# Swapping residues in a minibinder against 1,4-dihydroxy-2-naphthoyl-CoA hydrolase

The target was 1,4-dihydroxy-2-naphthoyl-CoA hydrolase from Ignavibacteriota, possibly a single domain of it. Every structure and binding effect described here was computed, not observed.

Target sequence: MFTIKRKINFFDCDPAGIIFYSRIFEFCHSAYEEMISSFQIKENYWKNYDYVVPIIHSESEYVKPIKYGDEITINVQVSQLRDSSFELTYTIKKEKVLCSHAKTVHVFVDKKSWKKKEMYKDLKDGLKKHVI

Starting design: GKAKVVRVEKMKFHFDDKIITLTMVVRRLGGNRYSARIVARKRDDDDDDDDDSEVVVVKKVQFEADDLDKELLKQSFKVLKEAIKQ

Predicted structure:
Amino acid sequence: MFTIKRKINFFDCDPAGIIFYSRIFEFCHSAYEEMISSFQIKENYWKNYDYVVPIIHSESEYVKPIKYGDEITINVQVSQLRDSSFELTYTIKKEKVLCSHAKTVHVFVDKKSWKKKEMYKDLKDGLKKHVI
Amino acid sequence: GKAKVVRVEKMKFHFDDKIITLTMVVRRLGGNRYSARIVARKRDDDDDDDDDSEVVVVKKVQFEADDLDKELLKQSFKVLKEAIKQ
Repeated sequence: MFTIKRKINFFDCDPAGIIFYSRIFEFCHSAYEEMISSFQIKENYWKNYDYVVPIIHSESEYVKPIKYGDEITINVQVSQLRDSSFELTYTIKKEKVLCSHAKTVHVFVDKKSWKKKEMYKDLKDGLKKHVI
Repeated sequence: GKAKVVRVEKMKFHFDDKIITLTMVVRRLGGNRYSARIVARKRDDDDDDDDDSEVVVVKKVQFEADDLDKELLKQSFKVLKEAIKQ
């Protein structure tokens, strides 16, 4: 499980002090970026001439409000790991209270053929560390 | 031929005594051009059955985007705001 913490500041929120939903999505994506960075993949994962790793499916649920001044914990886990795809689950908690959760499906795609292909070992090995 | 589906999204929002669910199907039209069909459904929070939800917004948009994630968030927020008013 990969974990990051964030404090909710004034610019994250609407005038009532409740976080914008778009910021929650951005925090989840930032957690994904930090997790990938920890794998120390040889190529630039986000920009290279060999492959791209798009999201093809996303689900999210925003159950409880998050407010200015809250500290949230974002947990990322790999709920499915296949040869050419993986599924990430995110939980966003304030202390021990679940506020939001999300799920994304990612596919490893060859840039030349635009077809899915088997993930390289460094990516697979990194993802295995966070499998449920 | 029919443009290829490249993204499916579902977002569920709890506020007040309502639940709003957005579903989005995104198709690539070519290059960096996309179309998205966005449907918002609304139901009371005390109703355990999602099948009782009412469609309150149906929107189809076409756009150019270099960052699909950011553009989809923008479009979904517009639909959510409209759905809250319905």

The 86-residue binder laid its first strand alongside a target strand. Binder V8, K10, K12 and H14 formed a ladder of backbone hydrogen bonds with target I56, S58, S60 and Y62, while binder R7 bonded to the backbone of target I55. Binder F13 rested against target Y21 and Y62, and L73 and L80, on the binder's helix, met target F25 and Y21 respectively.

Each mutant was built from and compared with the best design so far, called the reference. Swaps always refer to binder residues.

## R7L and K12M

In this mutant, the binder's predicted hold on the target was weaker. L7 still lay against target I55 and I56 but could not make arginine's hydrogen bond to I55. M12 kept lysine's contacts, though without a positive charge beside target E61. New contacts with target Y21 did not rescue the pair.

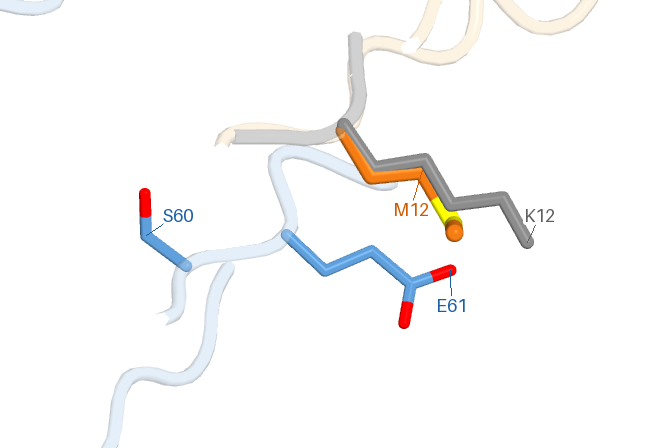
K12M beside target S60 and E61, with the old side chain gray, the new one orange and target residues blue. In every panel, a dashed line is a polar contact in that particular model; the discussion ignores those that don't recur across predictions.

## F77D

According to the structural model, F77D increased binding. Helix residue F77 had no lasting target contact, whereas D77 nestled against target Y21 and hydrogen-bonded to it through its own backbone. Removing the bulky ring may have let the helix settle closer. Although binder M11 lost its contact with target Y62, this mutant became the reference.

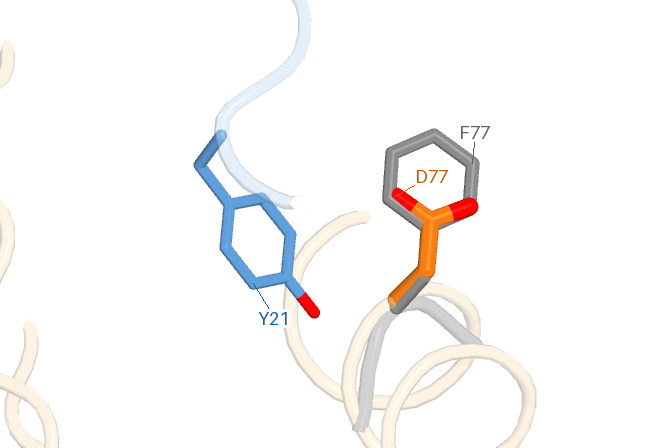
F77D with target Y21.

## K10E and M11Y

This form of the binder was predicted to grip the target far less tightly. E10 preserved the backbone bonds to target S58 and S60, and Y11 leaned on target F25, where methionine had only grazed Y21 and S60. Repulsion from target E59 or crowding by the new ring could have been responsible.

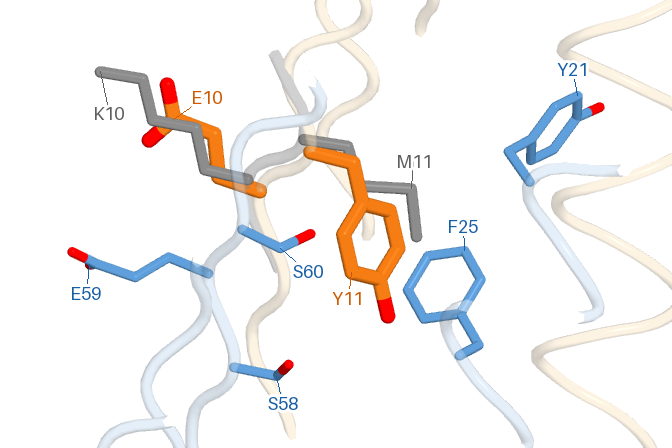
K10E and M11Y with target Y21, F25, S58, E59 and S60.

## L73M

Set against the reference, L73M was a roughly equivalent binder in the model. Leucine already touched target S22 and F25 from the binder's helix. The longer methionine also reached E26, but with no evident benefit, and was not kept.

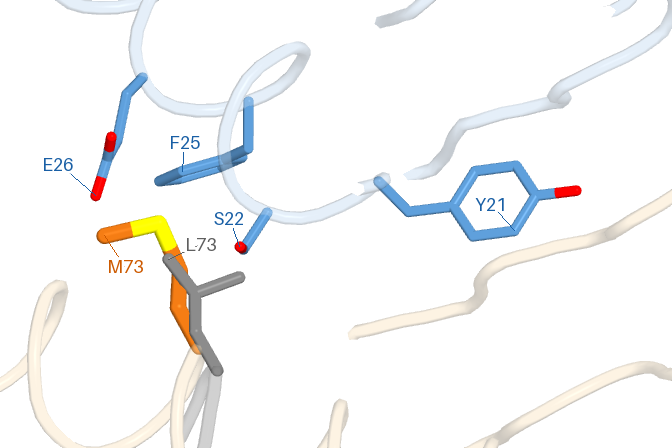
L73M with target Y21, S22, F25 and E26.

## E9K

Given E9K, the mutant was expected to fall short of the reference. Glutamate had rested on target S58, while lysine only brushed S58 and F25. Binder V8 also lost a backbone bond to target H57. Despite new contacts at binder K10 and M11, the long, positive side chain apparently fitted this stretch less well.

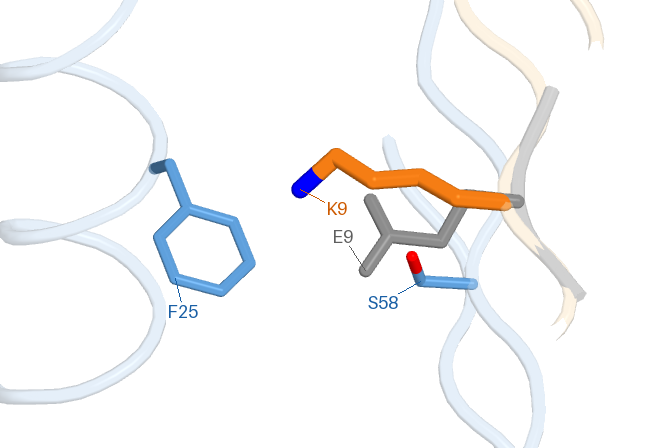
E9K with target F25 and S58.

## R7Q and F13L

The modeled complex suggested that these swaps loosened binding. Q7 still touched target I55 but gave up the hydrogen bond and the contact with I56. L13 kept target Y62 but no longer reached Y21. Both shorter side chains covered less of the target, so either could have contributed.

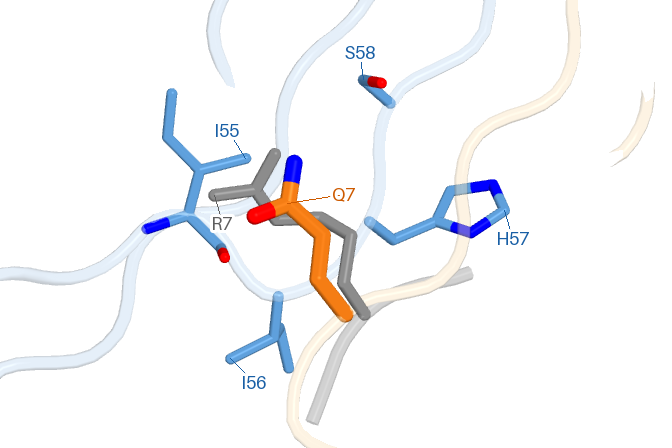
R7Q with target I55, I56, H57 and S58.

## E9K and S76P

With this pair, the binder's computed hold was weaker. K9 again made only glancing contact with target S58 and F25. P76 removed serine's hydrogen bond to target Y21, and proline tends to distort helices. Since E9K was unfavorable alone, proline's share remained uncertain.

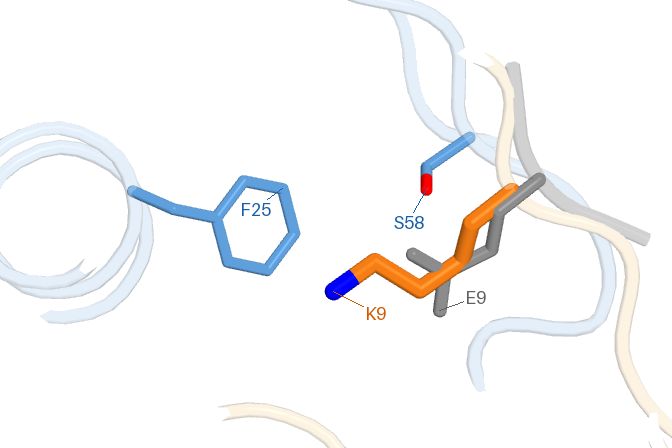
E9K with target F25 and S58.

## V8P

The structural model indicated that V8P greatly decreased binding. Valine's backbone had paired with target I56 and S58. Proline, which has no amide hydrogen to donate, lost that pairing and kept only a bond to H57. Neighboring binder R7 lost its bond to target I55 too, suggesting that this end of the ladder had come undone.

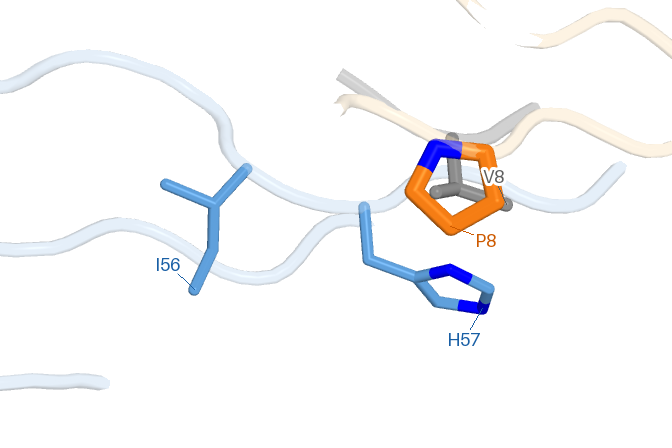
V8P with target I56 and H57.

## D69M and L73R

The doubly swapped binder was predicted to grip about as tightly as the reference. M69 added target H29 to aspartate's contact with F25, and R73 touched S22 and F25 as leucine had. This part of the helix seemed tolerant of very different chemistry. Neither swap was kept.

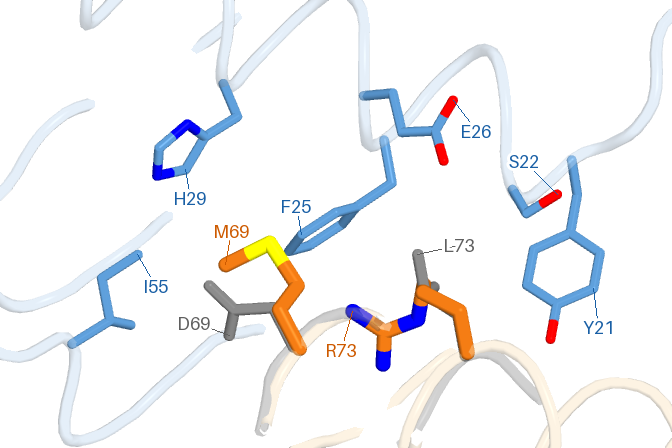
D69M and L73R with target Y21, S22, F25, E26, H29 and I55.

## L73A

L73A was computed to be about as good a binder as the reference, which stayed in place. Alanine retained target S22 but lost F25, while binder D77 gained hydrogen bonds to S22. Either these compensated or leucine's contact with F25 had been worth little.

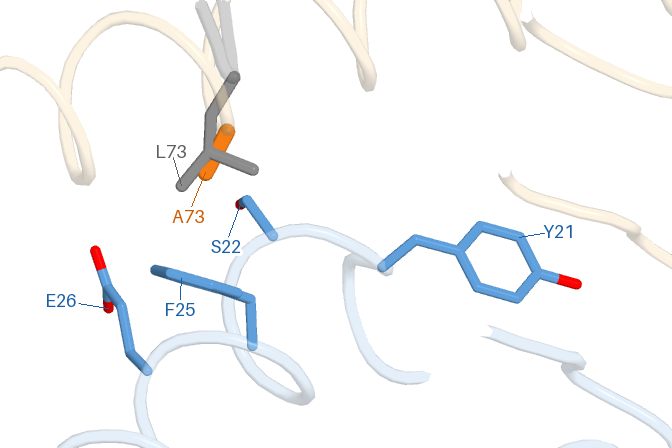
L73A with target Y21, S22, F25 and E26.

## E9D and K10R

Given these swaps, the mutant was expected to surpass the reference. Where E9 had merely leaned on target S58, the shorter D9 hydrogen-bonded to both its side chain and its backbone, plausibly because the carboxylate now sat at a better distance. R10 maintained the pairing with target S58 and S60. Elsewhere, binder R28 met target W114, and binder R7 lost its bond to target I55. Both swaps joined F77D in the new reference.

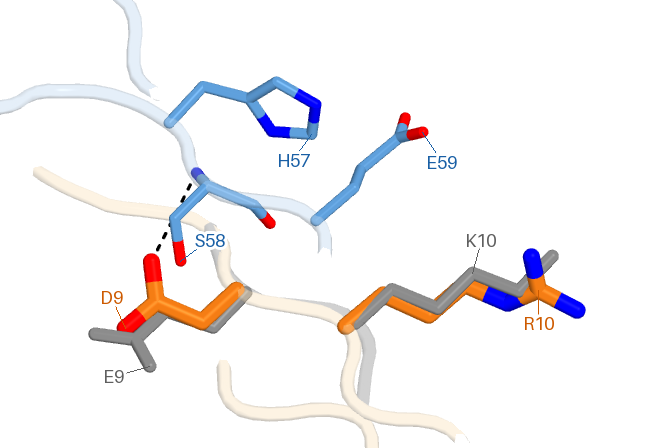
E9D and K10R with target H57, S58 and E59.

## R10K and R43K

The modeled complex suggested little change in binding, and the swaps were not adopted. K10 made the same backbone bonds as arginine, and position 43, on the third strand, had no stable target contact with either residue. This hinted that D9 mattered more than R10 in the preceding gain.

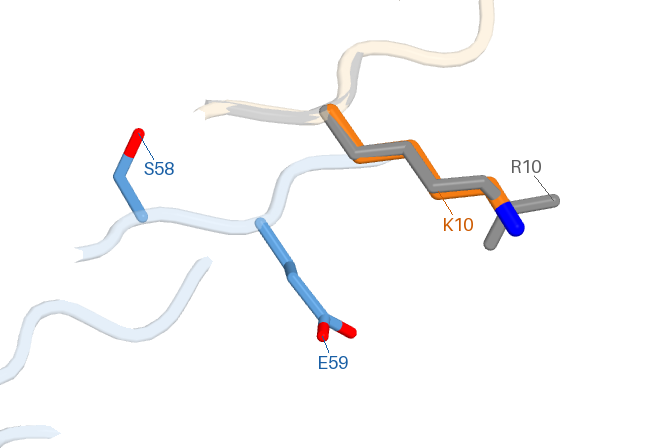
R10K with target S58 and E59.

## R10K and R28G

Here the predicted hold was much weaker, and the binder adopted a different pose. K10 left target S58 and S60 for E61, and G28 lost arginine's contact with target W114. Because R10K had just been tolerated, suspicion fell on glycine, whose flexibility may have unsettled the binder's second strand.

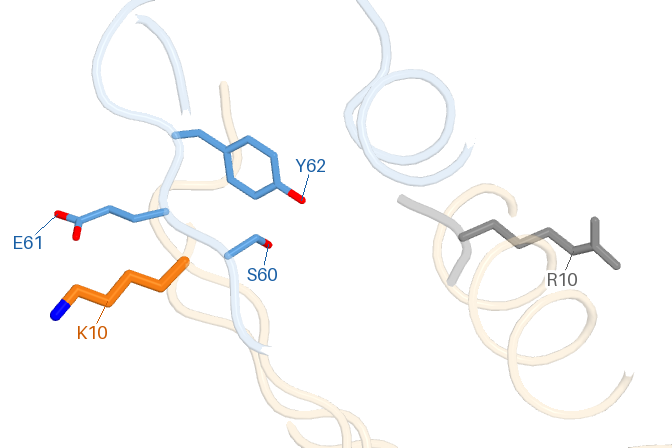
R10K with target S60, E61 and Y62, the old binder overlaid on the new pose.

## L73M with D9 and R10 in place

According to the model, L73M again left binding essentially unaffected. Methionine touched target S22 and F25 just as leucine did, this time without reaching E26. Leucine stayed.

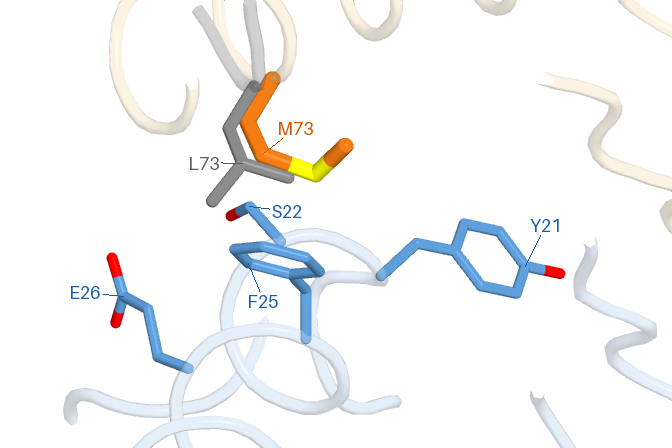
L73M with target Y21, S22, F25 and E26.

## I38V

The I38V form was predicted to grip about as tightly and was not carried forward. Neither residue made a persistent target contact from the third strand, and trimming a single methyl group presumably disturbed the fold little.

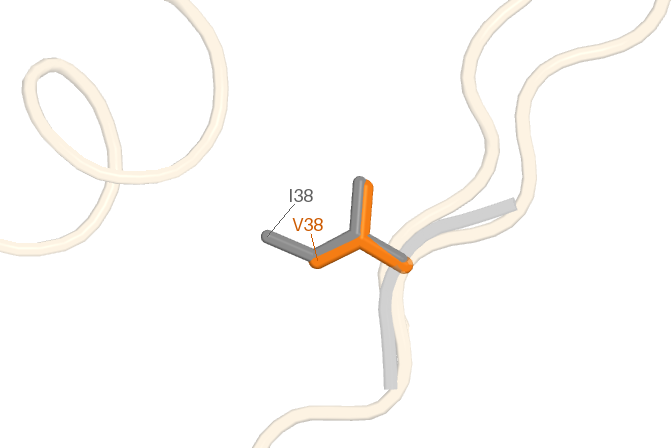
I38V, with no target residue near enough to draw.

## R10K and L22I

Against the reference, this mutant was a comparable binder in the model and was not retained. K10 kept its backbone bonds, and position 22, on the second strand, remained out of steady contact. Binder R28 parted from target W114 without apparent cost, so losing that contact probably did not explain the earlier result with R28G.

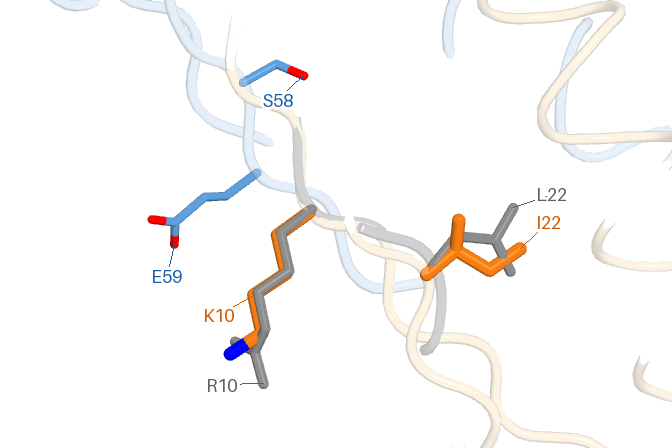
R10K and L22I with target S58 and E59.

## K12M

With K12M alone, the mutant was expected to roughly equal the reference, which was kept. Methionine preserved the backbone bonds to target S60 and Y62 and still lay against E61, so the positive charge seemed dispensable. That pointed toward R7L as the liability in the first mutant, although the background had since changed.

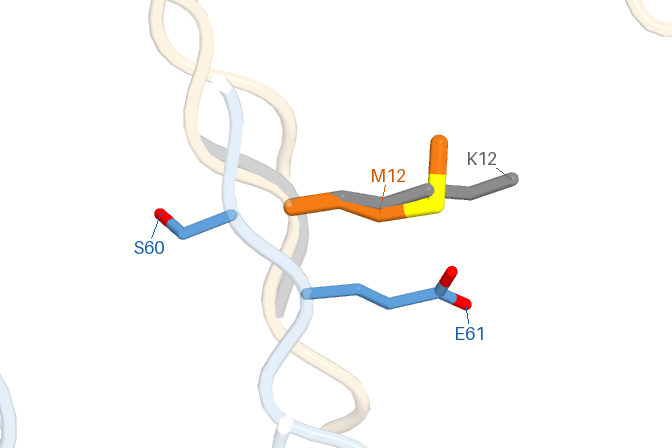
K12M with target S60 and E61.

## The resulting design

The best design carried E9D, K10R and F77D. It was predicted to bind better than the start, with a confidently modeled interface.

Final design: GKAKVVRVDRMKFHFDDKIITLTMVVRRLGGNRYSARIVARKRDDDDDDDDDSEVVVVKKVQFEADDLDKELLKQSDKVLKEAIKQ

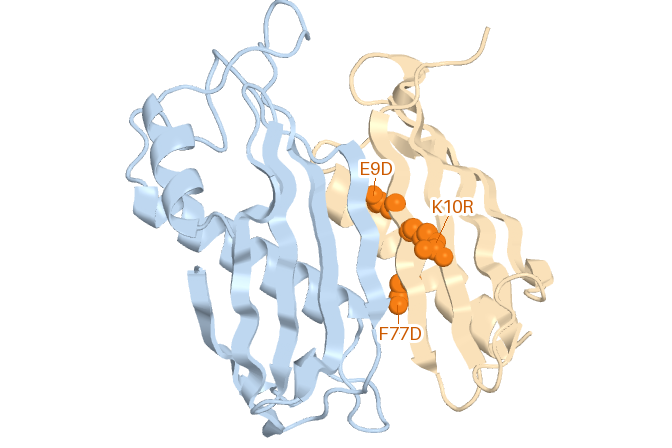
The final complex, with the target pale blue, the binder pale orange and the side chains that differ from the start as orange spheres.

## What this target wants from a binder

The predictions favored an unbroken backbone pairing of binder positions 8, 10, 12 and 14 with target I56 through Y62. Side chains there had some freedom: lysine or arginine served at 10, and lysine or methionine at 12. Position 9 did best with a short aspartate bonding to target S58, a gain seen alongside K10R. Binder H14, never varied, hydrogen-bonded to target E61. Binder R7 and F13, covering target I55 and I56 and target Y21 and Y62 respectively, looked worth keeping, though both were changed only in pairs.

On the binder's helix, the models preferred aspartate to phenylalanine at 77, which joined S76 and L80 around target Y21. Position 73 accepted small, hydrophobic or charged side chains, and extra contacts from 69 or 73 brought no clear gain.

The predictions argued most strongly against proline at 8, the K10E and M11Y pair, and glycine at 28, which was tested with R10K. They also disfavored lysine at 9 and gave no support to proline at 76.